Editing an antibody against a HEPN domain-containing protein

The target, a HEPN domain-containing protein: MPDHAAEGARWFRQAERDLEDASFNKQGQRYNVACFLSQQAAEKAIKAFLYRRGAEDVWGISLIDLCEDAKLFEMFFDTIKAEARQLDKYYDITRYPTFLPGGIPAEAFDDVDAERAIELAGIVIEFVGPRVA

The starting antibody Fv, numbered sequentially along each chain: VH: EVQLQESGPSLVKPSQTLSLTCSVTGDTDFSNYLSWIRKFPGNKLEYMGYINLVGQTYYHPSLKSRISITRDTSKNQYYLQLNSVTTEDTATYYCASVYLFVWGAGTTVTVSS VL: DIVLTQSPATLSVTPGDSVSLSCRASQSIGNELHWYQQKSHESPRLLIKYASELASGIPSRFSGSGSGTDFTLSINSVETEDFGMYFCQQQTLRLYTFGGGTKLEIK

Here is the predicted structure of the unmutated complex.
């Protein structure tokens, strides 16, 4: 039988690891990677909540959409939605030159971008943590 | 399971710095976030601040000029420093895991001449 | 800064009585209100999370209700081990605040 608490915890542990890896990459001056992993951390955190509440096969990547899905179980996801949506752009723009007018993602971000992304992901993770524990 | 233990001096003189250590043992899944809370005589609780899993700190505004929370991840230890103490800082100091699920036993600190 | 006001400050009851403790927030906090019990010389113990969810291992005589700004902890048929301090606590985006506490004491 699926254990929703165990599945939620499993996804949440990976979300936390992604945030730690974001911080590690920021310290290594890999700012596009830090921003990407911050988006990944927040995405996995919201999915952890959804799995904890019994959702199955959660495939979305948009943090806005995942927050709307999570509101069906906890309406107070609205309180972090504005912060979470700021991370949505980091899914693609951090990895593909297509989304830049020139140059490469590895050179398009700085420590201020990475620090902000990590802070935003932290808000999402810290909101979810007590709800999946 | 996680266990937390506060340690440090029980008596500190006014104007000095209060320094406390929280040692964490056991399952560490929730030990990456650590809060400091104090209870004053008269049973009032004050949340002082916390450090998150990536080392960012968040402090109560009334303490922001005097407080420092740090950690040593290799020792699983977390540290509180409170500068320029007065007798009004006399309290029982607790460390607590993220989201206040697990609290240490607390350590009583008296600030007195 | 969100202020939590608990009332009454002291509640004197006889074992077997049913009681309600109030916590009021200075602004809406949704359901992000938790209740703790603290007995003398002990660490606080979580009773209720998110206004109404009973914490693991807590007897069913404890219950919580409310949302927004007004919250209530109810104890149905107080037992002698229930005497002590009760605190409400909220965490909205990174920082906790605590209420001033309600002392439940034997009459």
């Amino acid at each position: 039988m699926p254990d929703h608490a165990a599945e939620g915890a499993r996804w949440f542990r990976q979300a936390e690891r992604d945030l730690e890896d974001a911080s590690f990459n920021k310290q290594g001056q890999r700012y596009n990677v830090a921003c990407f992993l911050s988006q990944q951390a927040a995405e996995k955190a919201i999915k952890a909540f959804l799995y904890r509440r019994g959702a199955e096969d959660v495939w979305g990547i948009s943090l806005i959409d995942l927050c709307e899905d999570a509101k069906l179980f906890e309406m107070f996801f609205d309180t972090i939605k504005a912060e979470a949506r700021q991370l949505d752009k980091y899914y693609d723009i951090t990895r593909y030159p297509t989304f830049l007018p020139g140059g490469i993602p590895a050179e398009a971000f700085d420590d201020v971008d990475a620090e902000r992304a990590i802070e935003l992901a932290g808000i999402v993770i810290e909101f979810v943590g007590p709800r999946v524990a | 399971e996680v266990q937390l233990q506060e340690s440090g001096p029980s008596l500190v003189k006014p104007s000095q710095t209060l320094s406390l250590t929280c040692s964490v043992t056991g399952d560490t899944d929730f030990s990456n976030y650590l809060s400091w809370i104090r209870k004053f005589p008269g049973n009032k609780l004050e949340y002082m601040g916390y450090i998150n899993l990536v080392g960012q700190t968040y402090y109560h505004p009334s303490l922001k000029s005097r407080i420092s929370i740090t950690r040593d991840t290799s020792k699983n230890q977390y540290y509180l420093q409170l500068n320029s103490v007065t007798t009004e800082d006399t309290a029982t100091y607790y460390c607590a895991s993220v989201y206040l699920f697990v609290w240490g036993a607390g350590t009583t600190v008296t600030v007195s001449s | 800064d969100i202020v939590l006001t608990q009332s009454p400050a002291t509640l004197s009851v006889t074992p077997g009585d049913s009681v309600s403790l109030s916590c009021r927030a200075s602004q809406s906090i949704g359901n992000e209100l938790h209740w703790y019990q603290q007995k003398s010389h002990e660490s606080p113990r979580l009773l209720i999370k998110y206004a109404s969810e009973l914490a693991s291992g807590i007897p069913s005589r404890f219950s919580g209700s409310g949302s927004g700004t007004d919250f209530t902890l109810s104890i149905n048929s107080v037992e002698t081990e229930d005497f002590g301090m009760y605190f409400c606590q909220q965490q909205t985006l990174r920082l906790y605040t605590f209420g001033g506490g309600t002392k439940l004491e034997i009459k």

Every structure and every change in binding described here was predicted by computation, and none was checked by experiment.

The first design changed heavy-chain Leu34 to Val, Gly55 to Ser and Gln56 to Lys. Only Gln56 had reached the target, grazing Glu115 and Ile118. The predicted effect was positive, and this became the baseline. None of the new residues made a steady contact, so the gain had no clear explanation, although lysine's charge may have suited the acidic surface nearby.

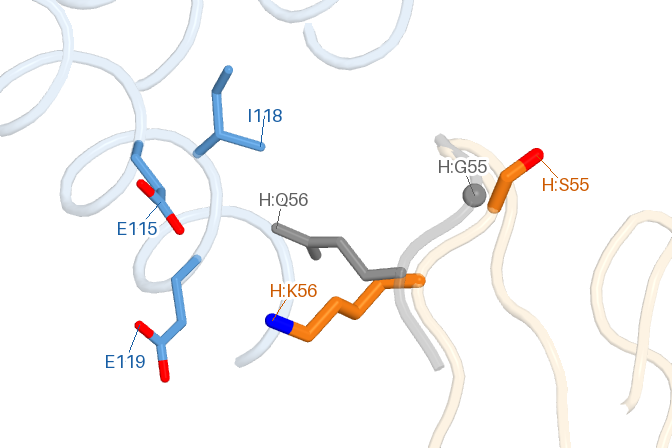
Heavy-chain Gln56 to Lys and Gly55 to Ser near Glu115, Ile118 and Glu119, with old side chains gray, new ones orange and target residues blue. Only one of the repeated predictions is pictured each time, with dashes for its possible hydrogen bonds; only those that persist from model to model count as bonds in the text.

Next came heavy-chain Val98 to Trp, at a CDR-H3 position with no lasting target contact. Predicted affinity was about the same, so valine stayed. The large ring only brushed the target's Glu126 and Pro130, probably burying too little surface to matter.

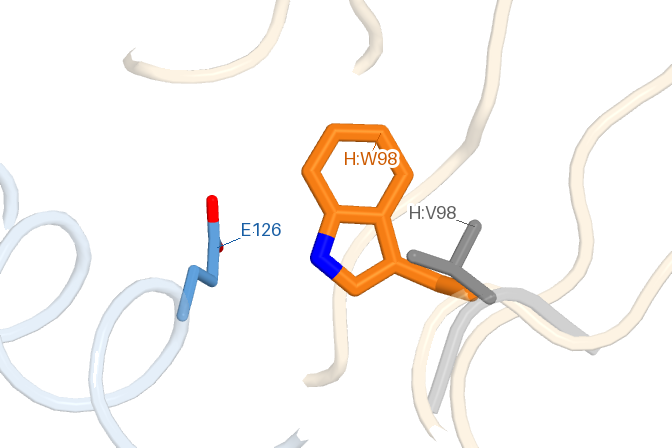
Heavy-chain Val98 to Trp beside the target's Glu126.

Light-chain Tyr50 to Lys replaced a ring that rested against the target's Arg131. The predicted effect was neutral, and the baseline stood. Lysine still lay against Arg131 and hydrogen-bonded to the backbone of the target's Pro130 and Ala133. However, heavy-chain Phe101 lost contact with Pro130, and light-chain Glu32 sat near the target's like-charged Glu74, so gains and losses may have cancelled.

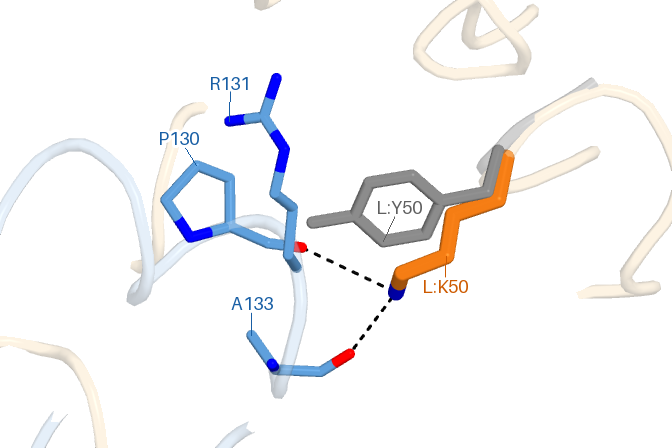
Light-chain Tyr50 to Lys with the target's Pro130, Arg131 and Ala133, the old binder overlaid on the new pose.

The fourth design combined heavy-chain Asn52 to Tyr, Leu53 to Phe and Tyr99 to Asn. Asn52 had hydrogen-bonded to the target's Glu126, Leu53 had leaned on Glu16, Leu19 and Glu20, and Tyr99 had covered Phe12, Gly129 and Pro130. It was expected to be a far weaker binder and was discarded. No reliable binding mode emerged. Crowding in CDR-H2 and lost packing in CDR-H3 were both plausible causes.

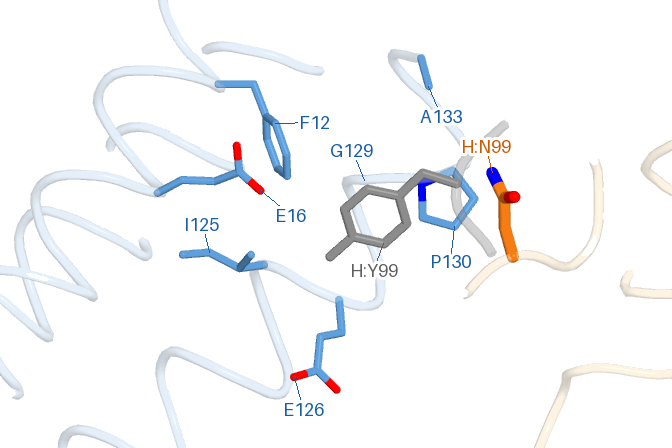
Heavy-chain Tyr99 to Asn, overlaid on the earlier pose, near the target's Phe12, Gly129 and Pro130.

Heavy-chain Leu53 to Asn put a polar group against the target's Glu16, Leu19 and Glu20. This was expected neither to help nor to hurt, and it was not kept. Asparagine hydrogen-bonded to Glu20 and the backbone of Glu16 but lost contact with Leu19. The new bonds may have only repaid the lost packing and the cost of shedding water.

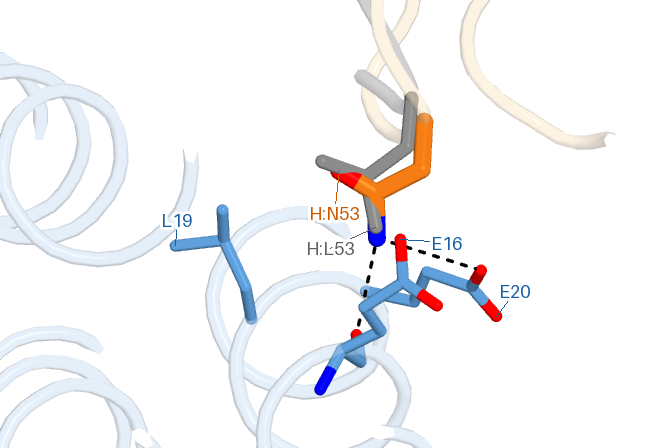
Heavy-chain Leu53 to Asn among the target's Glu16, Leu19 and Glu20.

Another design changed heavy-chain Phe30 to Gly and Asn52 to Val, along with light-chain Leu93 to Arg. Phe30 had nestled against the target's Ala9, Phe12 and Ala133, Asn52 had bonded to Glu126, and Leu93 had skimmed Thr79, Ile80 and Ile123. The edits were predicted to destabilize the complex severely and were dropped. The antibody could not be placed with confidence, perhaps because it had given up both a hydrophobic anchor and a hydrogen bond donor.

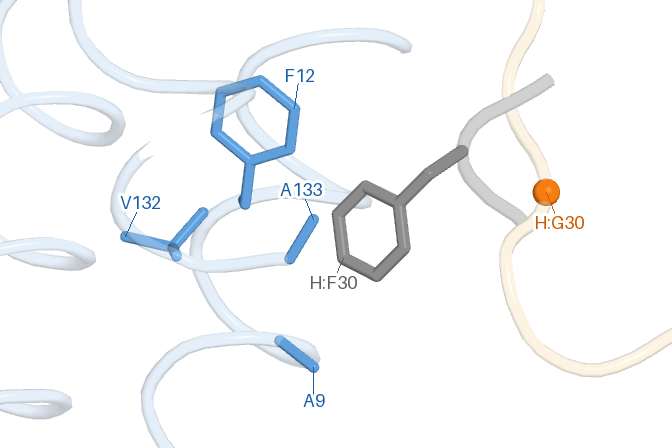
Heavy-chain Phe30 to Gly, overlaid on the earlier pose, with the target's Ala9, Phe12, Val132 and Ala133.

Heavy-chain Leu53 to Val shortened the side chain facing the target's Glu16, Leu19 and Glu20. The edit was expected to enhance affinity and joined the baseline. Valine stayed against both glutamates, while heavy-chain Asn32 gained a hydrogen bond to Glu16 and light-chain Lys49 one to the target's Ala133 backbone. Being more compact than leucine or asparagine, valine may have let the loops settle more comfortably.

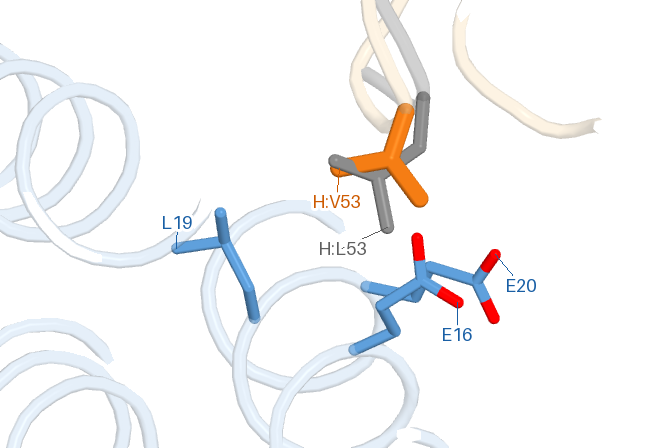
Heavy-chain Leu53 to Val beside the target's Glu16, Leu19 and Glu20.

The eighth design brought together heavy-chain Ser31 to Ala, heavy-chain Tyr99 to Val and light-chain Thr92 to Tyr. Of these, only Tyr99 had held a steady contact, with the target's Gly129 and Pro130. The combination was predicted to stabilize the complex and became the baseline. Val99 kept those contacts, Tyr92 reached the target's Thr79, and Ala31 made none. Heavy-chain Tyr33 took over the Glu16 hydrogen bond from Asn32, while the light-chain Lys49 bond disappeared. The added packing may have helped, but no single edit could be credited.

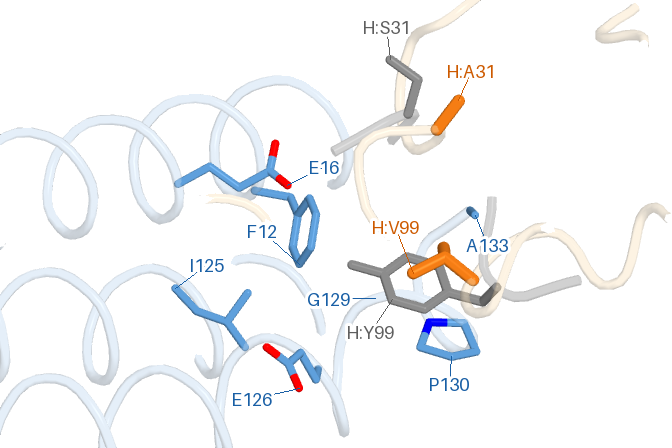
Heavy-chain Tyr99 to Val and Ser31 to Ala, with target residues including Glu16, Gly129 and Pro130.

Heavy-chain Tyr58 to Val was then tried with light-chain Tyr92 to Gly and Arg94 to Asn. Tyr58 had hydrogen-bonded to the target's Glu119, Tyr92 had touched Thr79, and Arg94 had formed salt bridges with Glu119 and Glu126. The predicted effect was strongly negative, so the baseline held. The antibody shifted, leaving Val58 on the target's Phe76 and the light-chain replacements loosely near Met75. Removing both partners of Glu119 may have unmoored it.

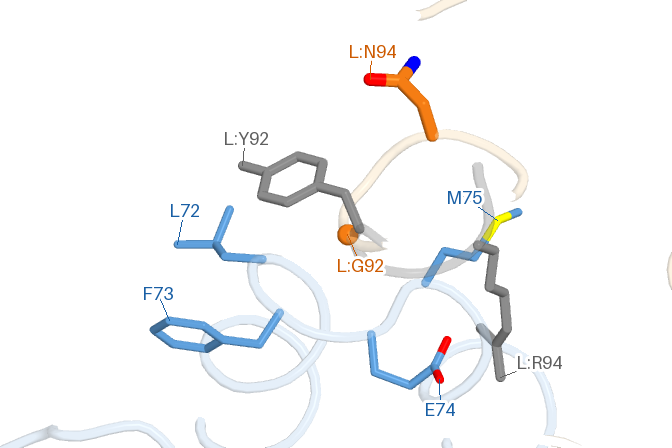
Light-chain Arg94 to Asn and Tyr92 to Gly near the target's Phe73, Glu74 and Met75, the old binder overlaid on the new pose.

The tenth design changed heavy-chain Val54 to Arg, light-chain Gly30 to Phe and light-chain Leu93 to Tyr. Val54 had sat against the target's Leu19, Glu20 and Ser23, while Gly30 had grazed Phe76 and Leu93 the patch around Ile80. Affinity was expected to fall sharply, and the edits were abandoned. No dependable pose was found. Every replacement was larger, so crowding was a possible cause.

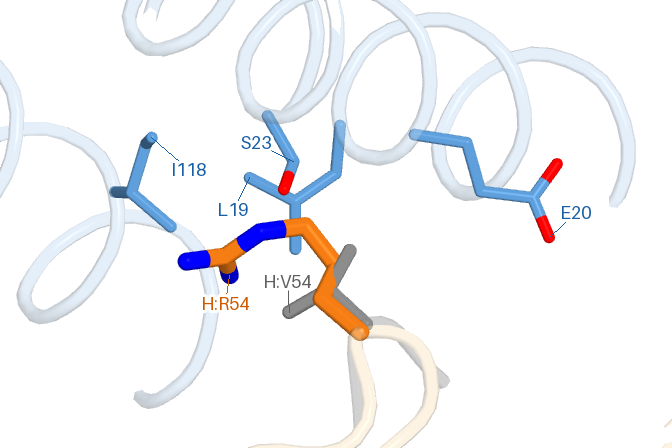
Heavy-chain Val54 to Arg, overlaid on the earlier pose, with the target's Leu19, Glu20, Ser23 and Ile118.

Heavy-chain Tyr33 to Asn and Val54 to Thr came with light-chain Asn31 to Ser. Tyr33 had spanned the target's Glu16 and Glu126, Val54 had covered Leu19, Glu20 and Ser23, and Asn31 had met Phe76. These edits were expected to hurt badly and went no further. Thr54 and Ser31 kept most of the old contacts, but Asn33 lost Glu16 and scarcely reached Glu126. Contacts with the target's Glu119 thinned too. The missing ring was a likely contributor, though it was not tested alone.

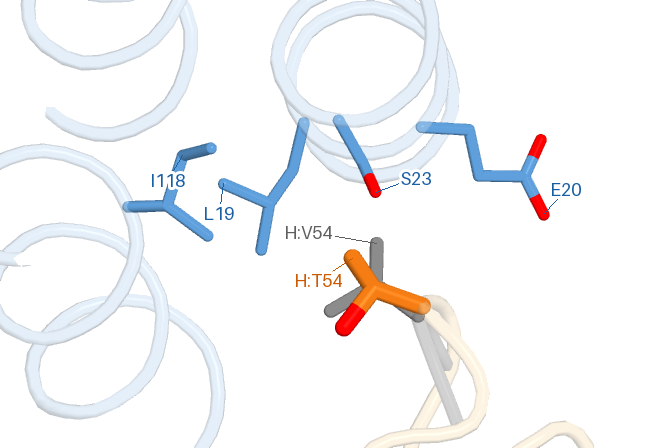
Heavy-chain Val54 to Thr near the target's Leu19, Glu20, Ser23 and Ile118.

Heavy-chain Leu100 to Phe enlarged a residue that just reached the target's Ala133. This was expected to reduce affinity, so leucine remained. The ring did settle on Ala133, but heavy-chain Val99 came off the target's Gly129 and Pro130, and heavy-chain Val53 off Glu16. The extra bulk apparently displaced more useful packing than it added.

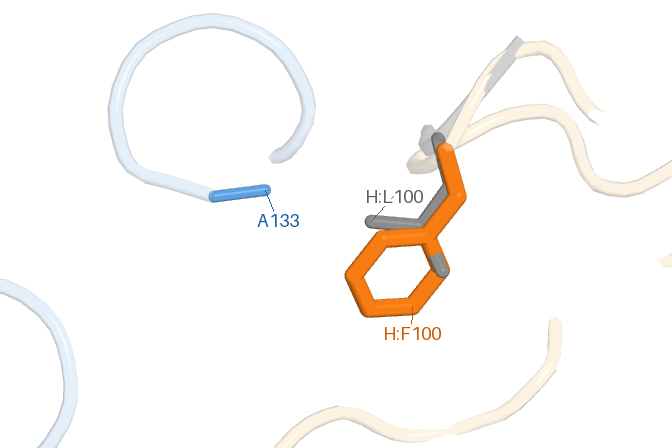
Heavy-chain Leu100 to Phe beside the target's Ala133.

The next design paired heavy-chain Tyr50 to Arg with light-chain Gly30 to Met and Arg94 to Asn. Tyr50 had hydrogen-bonded to the target's Glu126, Gly30 had brushed Phe76, and Arg94 had bridged Glu119 and Glu126. Predicted binding was essentially unchanged, as was the baseline. Arg50 formed a salt bridge with Glu126, and Met30 lay across the target's Phe76, Asp78 and Thr79. These gains may have offset a loosened hold on Glu119, which Asn94 hardly reached and heavy-chain Tyr58 released.

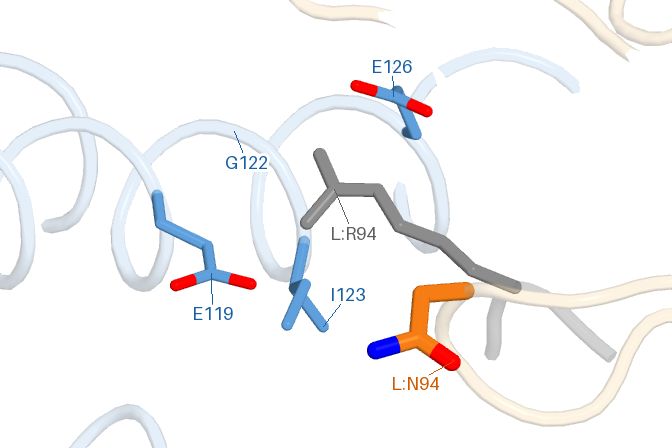
Light-chain Arg94 to Asn facing the target's Glu119, Gly122, Ile123 and Glu126.

Heavy-chain Tyr33 to Phe, Asn52 to Asp and Val54 to Ile followed. Tyr33 had hydrogen-bonded to the target's Glu16 and Asn52 to Glu126, while Val54 had rested on Leu19, Glu20 and Ser23. The result was expected to be a much weaker binder and was set aside. It had no trustworthy pose. Though similar in shape to the originals, phenylalanine lacked the hydroxyl, and aspartate probably repelled Glu126.

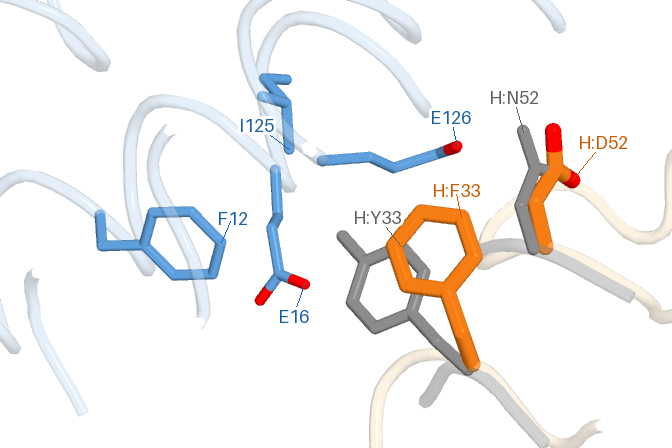
Heavy-chain Tyr33 to Phe and Asn52 to Asp, overlaid on the earlier pose, near the target's Glu16 and Glu126.

Heavy-chain Leu100 to Asp and Phe101 to Ala were combined with light-chain Gly30 to Leu. Phe101 had pressed against the target's Pro130, while Leu100 and Gly30 had lightly touched Ala133 and Phe76, respectively. The predicted effect was heavily negative, and the baseline stayed. Modelling gave no convincing complex, possibly because CDR-H3 had lost much of its hydrophobic surface.

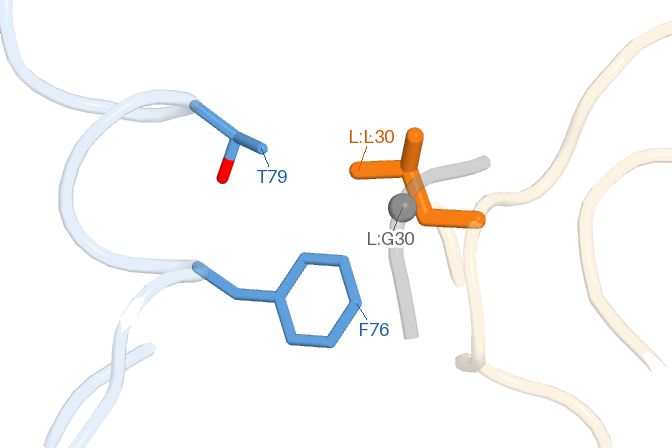
Light-chain Gly30 to Leu near the target's Phe76 and Thr79.

The best design overall was the eighth, expected to be a far stronger binder than the start. It carried heavy-chain Ala31, Val34, Val53, Ser55, Lys56 and Val99, plus light-chain Tyr92.

Its sequence: VH: EVQLQESGPSLVKPSQTLSLTCSVTGDTDFANYVSWIRKFPGNKLEYMGYINVVSKTYYHPSLKSRISITRDTSKNQYYLQLNSVTTEDTATYYCASVVLFVWGAGTTVTVSS VL: DIVLTQSPATLSVTPGDSVSLSCRASQSIGNELHWYQQKSHESPRLLIKYASELASGIPSRFSGSGSGTDFTLSINSVETEDFGMYFCQQQYLRLYTFGGGTKLEIK

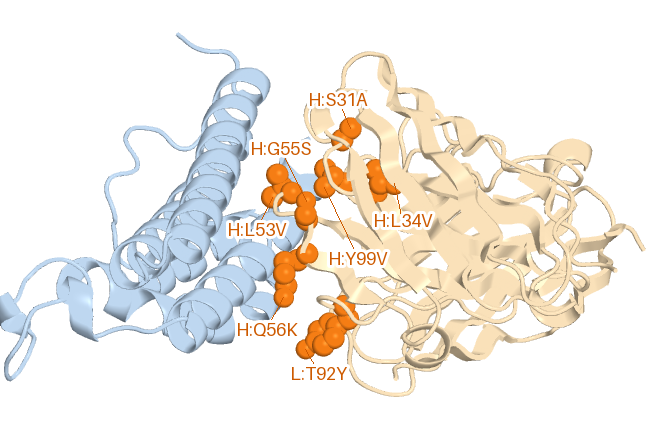
The final complex, with the target pale blue, the binder pale orange and side chains that differ from the start as orange spheres.

Against this target, the predictions favored hydrogen bond donors and positive charges facing its helical glutamates. In the confidently modelled final complex, heavy-chain Tyr33 met Glu16, heavy-chain Tyr50 and Asn52 met Glu126, and heavy-chain Tyr58 met Glu119. Light-chain Arg94 bridged Glu119 and Glu126, though a design with arginine at heavy-chain position 50 tolerated its loss. Heavy-chain Lys56 paired with the target's Glu115, and light-chain Glu32 with its Arg131.

Around that polar core, the predictions favored modest hydrophobic packing. Valines suited heavy-chain positions 53 and 54, by the target's Glu20, and position 99, on Gly129 and Pro130. Rings served at heavy-chain Phe30 by the target's Phe12, heavy-chain Phe101 on Pro130 and light-chain Tyr92 on Thr79. The predictions argued against a bulky ring at heavy-chain position 100. They also disfavored replacing heavy-chain Tyr33 or Asn52, or stripping away the phenylalanines, although those warnings came only from designs with several edits.